A minibinder for a Tubulinosematidae dUTPase

The target was deoxyuridine 5'-triphosphate nucleotidohydrolase from Tubulinosematidae, an enzyme that hydrolyses dUTP. The site spanned strands and loops, mixing nonpolar side chains with charged groups and exposed backbone.

Target sequence: MVFKISKDCPTIKSIELVNGEYEIYANEDKTIEPDTQGKISTGIRMEFPNDYFAFINFKNDSVQTLAGVVDSDYRGELIVMLYNHSDKPFTFKRHEKCATITFHAIKHKMMVEKFE

Starting sequence of the 76-residue binder: GPRATLDRVERALAAGDDRAFDRAARELAAEVGRVYPRLGRLLEVRRRVQQPDLSPHRQRLAFFLDARNVMEILEQ

Co-folded model of the target and the binder:
Amino acid sequence: MVFKISKDCPTIKSIELVNGEYEIYANEDKTIEPDTQGKISTGIRMEFPNDYFAFINFKNDSVQTLAGVVDSDYRGELIVMLYNHSDKPFTFKRHEKCATITFHAIKHKMMVEKFE
Amino acid sequence: GPRATLDRVERALAAGDDRAFDRAARELAAEVGRVYPRLGRLLEVRRRVQQPDLSPHRQRLAFFLDARNVMEILEQ
């Protein structure tokens, strides 16, 4: 599987492969207050094959990724949506890791066979 | 428990059984809410909110993946 990355401007920190995972970086300083959700700009856009979907996730004890599924026909900026379920503000600095992205094959034929 | 209910959500998703999915997802949000109110509320919002750029199946998949992350938080 091959995917293509584009950046909104030259100073955007692009996706990097780190320890077997693709990392995405914040393009802004952002603080998410307790019991609120926030959007983190990444400045990244992607293209990938239509038999895949992408999953944006951030493993953390204080914040939870929201709605991380991205279809292959989405051409907008990747936005990381996070909910802070903790009692303390959570802060990202520009160019700090704010998510990972993984790609998953769509297995429609296998689902049909399970029903039969 | 919440783990067993999450397994039912996953099986319903794989089977394409929308009624079973909706029932298990609602139950999971309630169960999680009893031990962690904010995360239960998150799951309740997520099970009801449409992502208009996703098909219904992908919307349910997105819920399942969010719920799996929540379960990992609870099991720490």

At the outset, the binder's third helix lay against target Asp35, Leu66, Tyr83 and His85, and its fourth against target Phe53, Phe55, Lys59, Val69 and Asp71. All structures and binding effects described here were computed and would need confirmation by experiment. Each design was compared with its parent sequence, the best found up to that point.

Binding was evaluated for Ala15Tyr/Pro52His, which was predicted to help. Position 15, in the first helix, made no steady target contact before or after. In a binder loop, where Pro52 had also made none, His52 rested against target Val70 and Tyr74 and hydrogen-bonded to the Ile79 backbone. This foothold offered a plausible explanation, although the changes were not tested separately. Both entered the parent sequence.

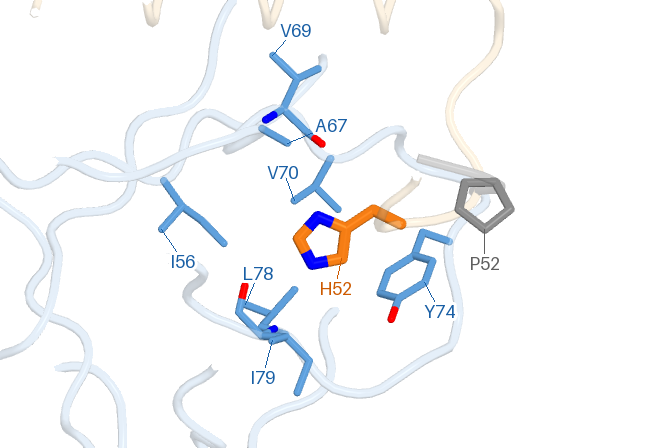
Pro52His near target Val70, Tyr74 and Ile79, with the old binder laid onto the new pose, the old side chain gray, the new one orange and target residues blue. Here and below, any dashes link polar atoms that lie close in one sampled model; the discussion ignores those that don't recur across predictions.

Calculations indicated that Tyr15Phe was neutral toward complex formation. Neither ring steadily engaged the target, so removing the hydroxyl cost no contact. The parent sequence kept tyrosine.

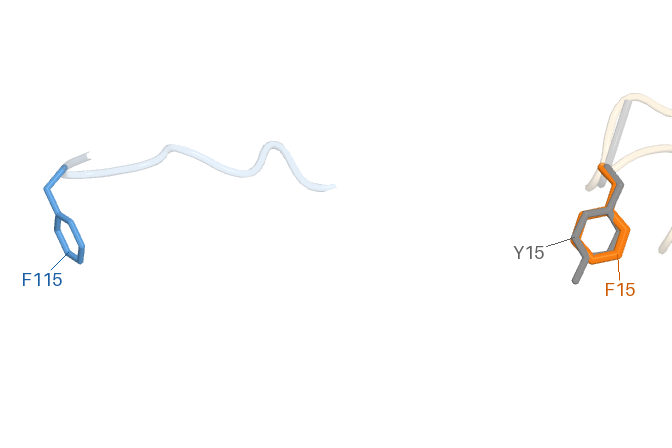
Tyr15Phe, shown with target Phe115.

After Tyr15Pro/Arg41Leu, the binder was predicted to bind far more loosely, and no reliable complex emerged. Leucine could not reproduce the salt bridge from third-helix Arg41 to target Asp35, while proline may have disrupted the first helix. Either could have been responsible, and both were dropped.

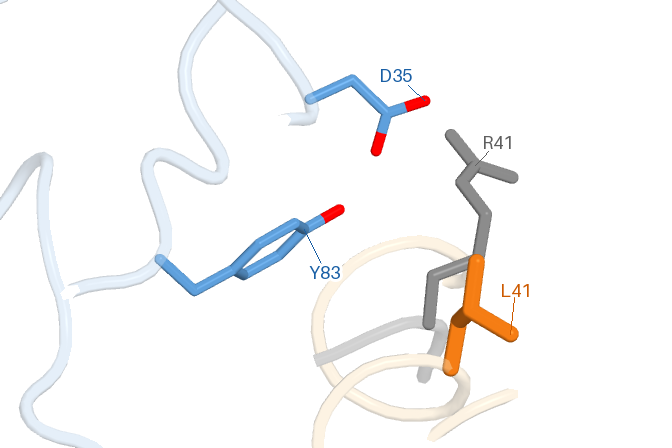
Arg41Leu, shown with target Asp35 and Tyr83.

With Leu6Phe/Ile73Thr, modelled binding rose. Position 6, in the first helix, had no steady target contact in either form. In the fourth helix, Ile73 had leaned on target His85, whereas the smaller, polar threonine only grazed His85 and Lys59. Binder Arg58 gained contact with target Ile106, but the contacts did not clearly explain the improvement. Both changes were carried forward.

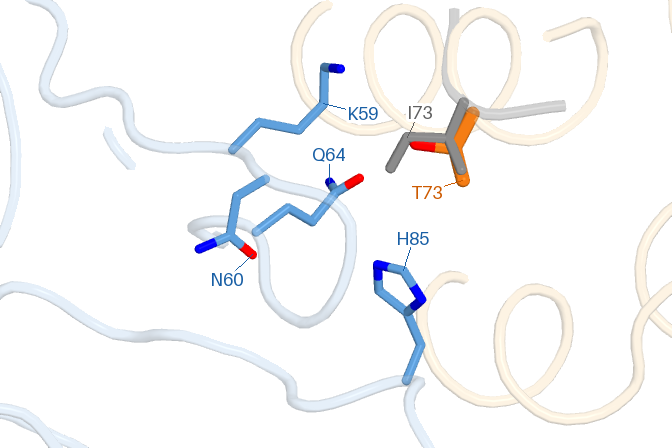
Ile73Thr, shown with target Lys59, Asn60, Gln64 and His85.

Leu39Asn/Leu61Ile gave a design expected to bind far more poorly than the parent sequence, and it could not be placed with confidence. Third-helix Leu39 had touched target His85, and fourth-helix Leu61 had fitted against target Phe53 and Val69. Added polarity at the first position or altered branching at the second may have spoiled the fit. Neither was kept.

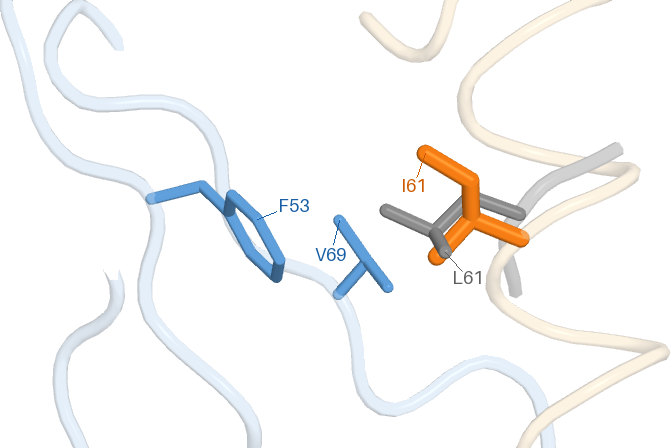
Leu61Ile, shown with target Phe53 and Val69.

Evaluation of Leu42Trp/Val45Ile predicted severe harm to binding and left the binder's placement uncertain. Both third-helix residues had met target Tyr83, with Leu42 also reaching target Gln64 and Leu66. The larger replacements may have overcrowded this patch, and they were discarded.

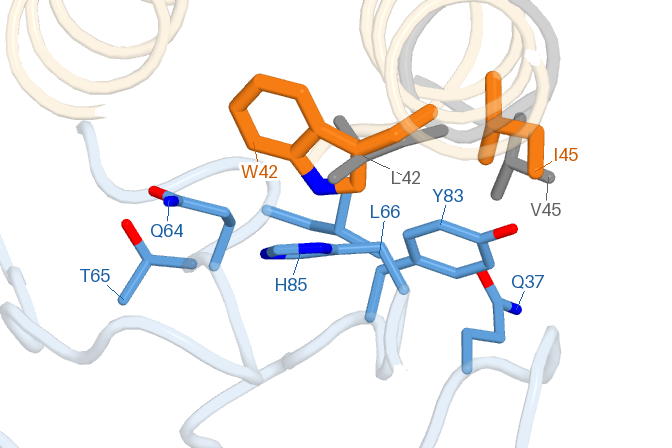
Leu42Trp/Val45Ile, shown with target Gln64, Leu66, Tyr83 and His85.

Calculations indicated that Asp66Ser/Glu72Arg strongly disfavored complex formation, with no dependable arrangement found. In the fourth helix, Asp66 had hydrogen-bonded to the backbone of target Ala67, and Glu72 had formed a salt bridge with target Lys59. Serine may have been too short for the former, and arginine would tend to repel the lysine. The parent sequence stood.

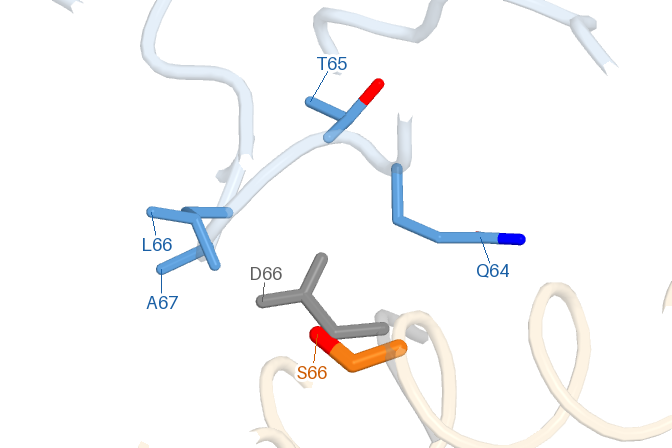
Asp66Ser, shown with target Gln64, Thr65, Leu66 and Ala67.

After Tyr36His/Arg38Ile, much looser binding was expected. Binder loop position 36 only brushed target His85 with either ring. Third-helix Arg38 had spanned target Asp35, His85, Ser86 and Asp87, but isoleucine reached only Asp35 and His85, and binder Glu72 lost its salt bridge. Removing a positive charge beside acidic residues was a plausible but unisolated cause. The pair was rejected.

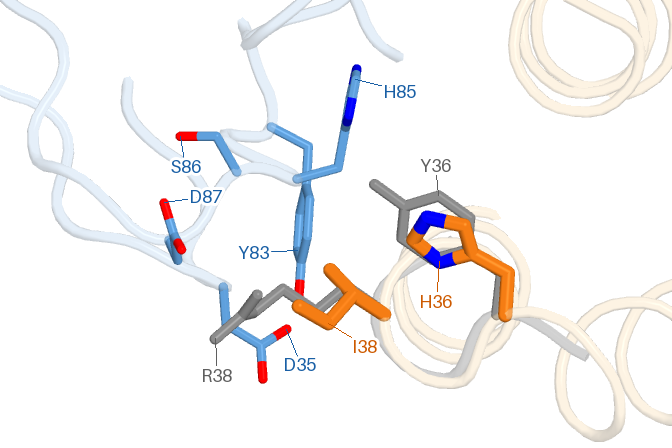
Tyr36His/Arg38Ile, shown with target Asp35, His85, Ser86 and Asp87.

With Arg58Met/Val70Tyr, modelled binding dropped sharply, and no trustworthy complex was obtained. Of these fourth-helix residues, Arg58 had paired with target Asp71, and Val70 had hydrogen-bonded through its backbone to target Gln64. Lost charge or the bulk of tyrosine could have been at fault. Neither change was retained.

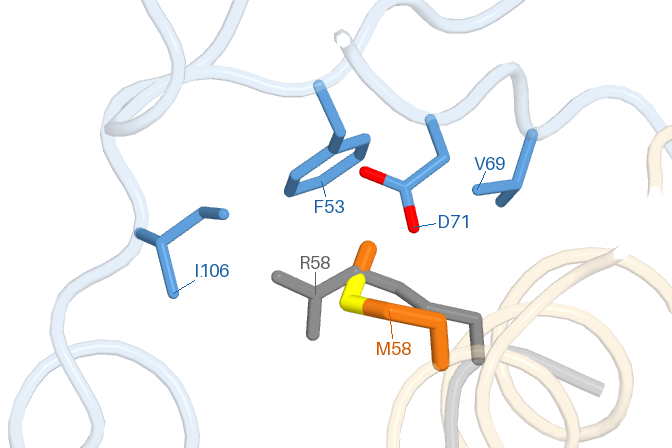
Arg58Met, shown with target Phe53, Val69, Asp71 and Ile106.

Ala14Asp/Val45Lys made a far poorer predicted binder than the parent sequence. First-helix Asp14 skimmed target Lys109, where alanine had made no steady contact. Lys45 gave up the valine's contact with target Tyr83, and binder Val49 parted from target Met81, suggesting that a charged side chain suited this nonpolar patch badly. The changes, tested only together, were set aside.

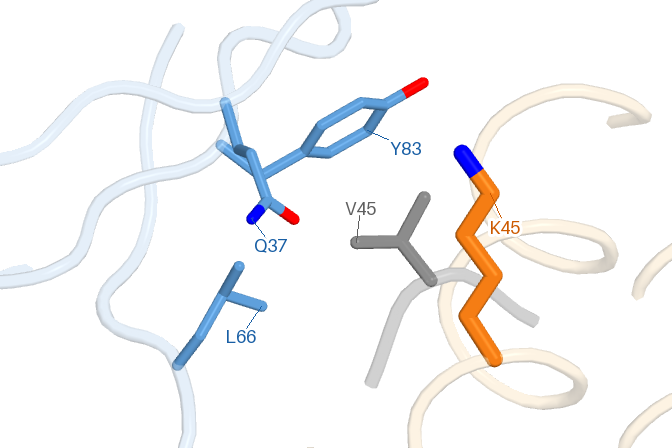
Val45Lys, shown with target Gln37, Leu66 and Tyr83.

Binding was evaluated for Asp66Asn, which was predicted to hurt. The aspartate had lain against target Leu66, bonding to target Gln64 through its own backbone and to the backbone of target Ala67. Asparagine only grazed this stretch, and the binder shifted. Since the side chains are similar in size, the result pointed to the carboxylate, a stronger hydrogen-bond acceptor than the amide. Aspartate stayed.

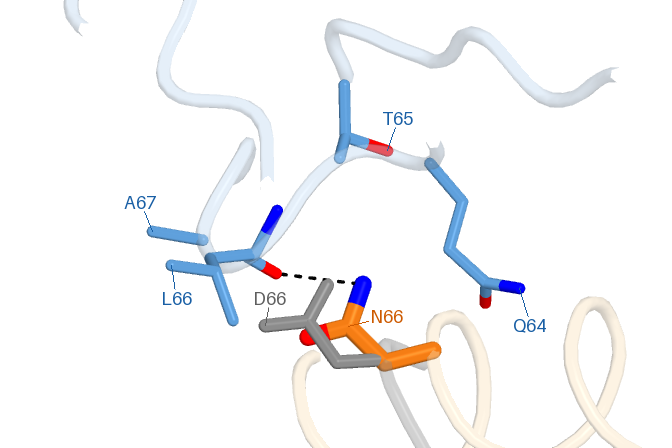
Asp66Asn, shown with target Gln64, Thr65, Leu66 and Ala67.

Calculations indicated that Tyr36Trp/Asp66Leu strongly disfavored the complex. Trp36, like tyrosine, made only glancing contact with target His85. The new leucine merely brushed target Gln64 and Thr65, and its side chain could not hydrogen-bond to target Ala67. This fitted a need for aspartate, though tryptophan may have contributed. Both were dropped.

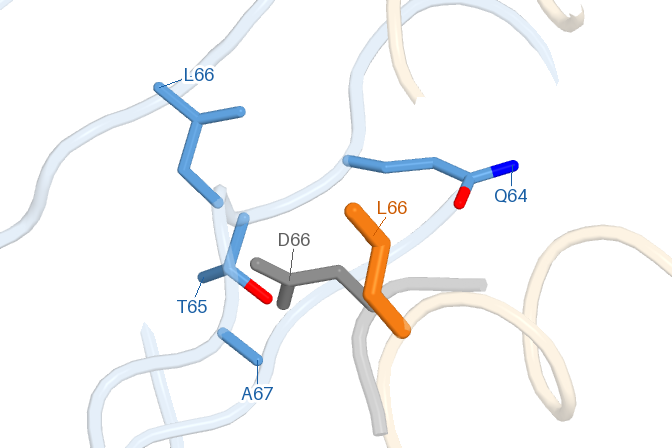
Asp66Leu, shown with target Gln64, Thr65, Leu66 and Ala67.

After Arg46Ala, the binder was predicted to bind far more tightly. This third-helix arginine had pressed against target Leu66 and Ala67, whereas alanine scarcely reached Leu66. Meanwhile binder Arg38 gained a salt bridge to target Asp35 and a hydrogen bond to the Ser86 backbone, and binder Leu42 reached target His85. Removing a long, charged side chain from a nonpolar surface may have let the helix settle better. The change joined the parent sequence.

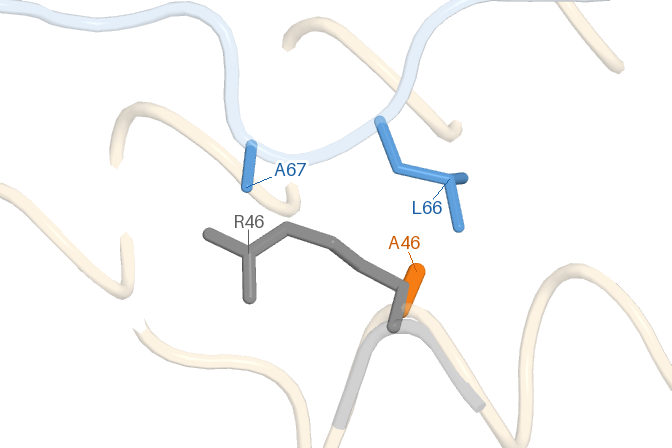
Arg46Ala, shown with target Leu66 and Ala67.

With Tyr36Pro, modelled binding fell. The faint contact with target His85 disappeared, and farther away binder Arg58 left target Val69 and binder Val70 lost its bond to target Gln64. Proline's constrained backbone may have reshaped the loop and disturbed the helices. Tyrosine was kept.

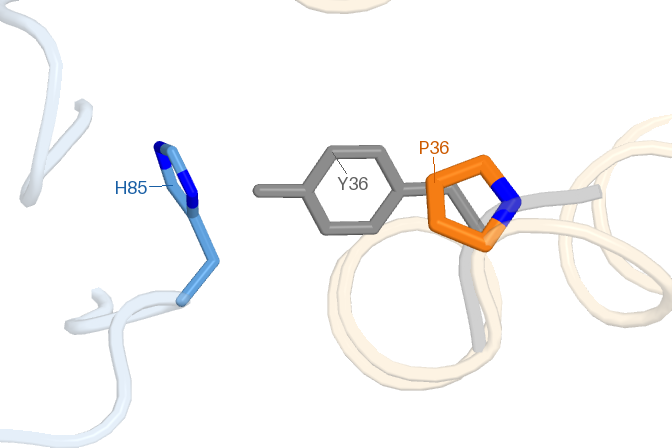
Tyr36Pro, shown with target His85.

Tyr15Val gave a design computed to be on par with the parent sequence. Neither residue held a steady target contact, which probably explained the tolerance. Binder His52 lost its hydrogen bond to target Ile79 while binder Tyr36 gained one to target His85. The change was not adopted.

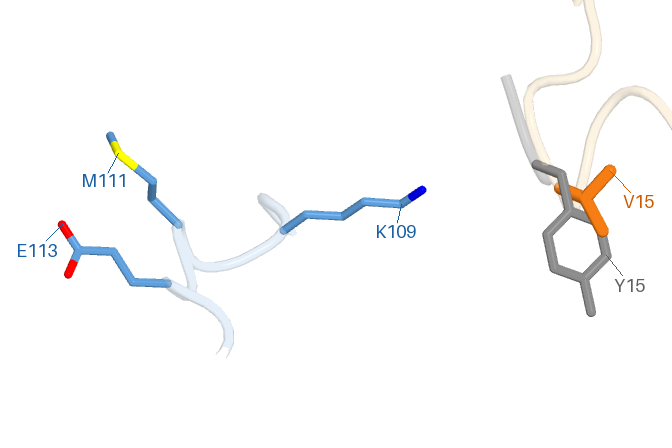
Tyr15Val, shown with target Lys109, Met111 and Glu113.

On evaluation, Tyr15Arg/Arg58Tyr neither helped nor hurt predicted binding. Position 15 remained without a steady partner. Tyr58 gave up the salt bridge to target Asp71 but still lay against Asp71 and Val69 and also reached target Phe53, so aromatic contact may have offset the lost charge. The parent sequence was unchanged.

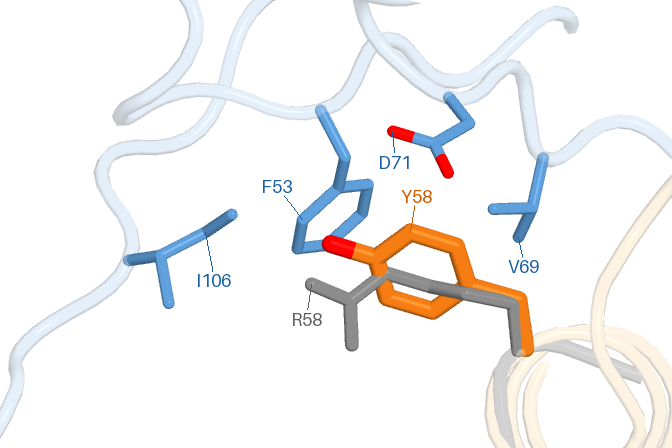
Arg58Tyr, shown with target Phe53, Val69, Asp71 and Ile106.

Calculations indicated that Leu42Asp/Leu54Tyr greatly disfavored complex formation. Asp42 stayed against target Tyr83 and hydrogen-bonded to His85, but lost the leucine's contacts with target Gln64 and Leu66. Loop residue Tyr54 preserved contact with target Val69 and added hydrogen bonds to the backbone of target Ala67 and Val69. The new bonds may not have repaid the cost of a charge in a largely nonpolar patch, although neither change was isolated. Both were rejected.

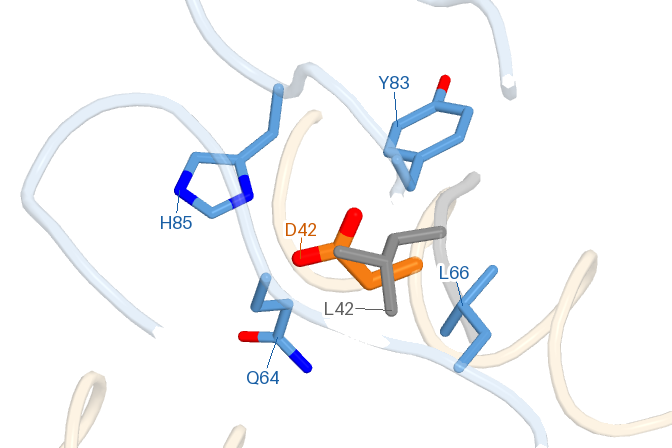
Leu42Asp, shown with target Gln64, Leu66, Tyr83 and His85.

After Leu65Phe, the binder was expected to bind about as before. The fourth-helix leucine had touched target Phe55, and the ring extended this to Phe53 and Val69. Losses elsewhere, including the bond from binder His52 to target Ile79, may have cancelled any gain. Leucine remained.

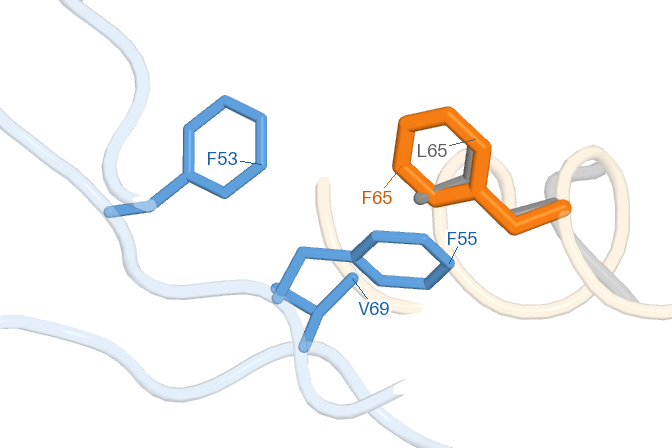
Leu65Phe, shown with target Phe53, Phe55 and Val69.

The best design overall carried Leu6Phe/Ala15Tyr/Arg46Ala/Pro52His/Ile73Thr. It was predicted to bind far better than the starting sequence, through a confidently modelled interface.

Final sequence: GPRATFDRVERALAYGDDRAFDRAARELAAEVGRVYPRLGRLLEVARRVQQHDLSPHRQRLAFFLDARNVMETLEQ

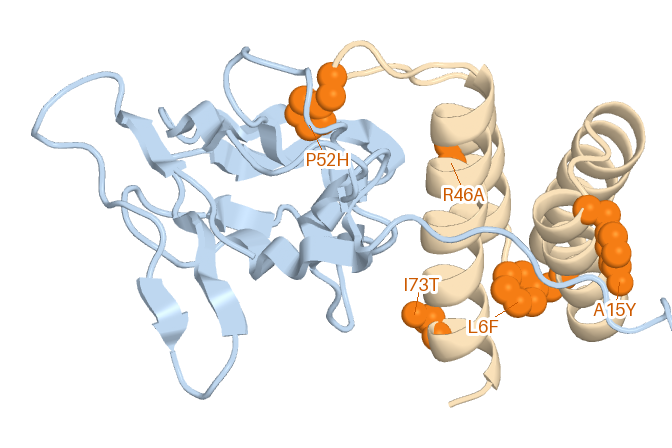
The whole final complex, with the target pale blue, the binder pale orange and side chains that differ from the start as orange spheres.

The predictions favored a binder with moderately sized nonpolar side chains, Leu42 and Val45, over target Leu66 and Tyr83, and with Leu61, Ala62 and Leu65 over the patch formed by target Phe53, Phe55 and Val69. The clearest single-position preferences were for a small alanine over arginine at binder position 46, and for aspartate at binder position 66, facing the backbone of target Ala67. Around these, the favored design set Arg38 and Arg41 against target Asp35, Leu39 against target His85, Glu72 against target Lys59, and His52 against target Val70 and Tyr74.

Binder position 15 tolerated varied side chains, and aromatic rings were accepted at 58 and 65 without predicted gain. The predictions argued against proline at binder position 36 and, less certainly because the changes came in pairs, against added charge or bulk at 42 and 45 and against removing the complementary charges at 38, 41 and 72.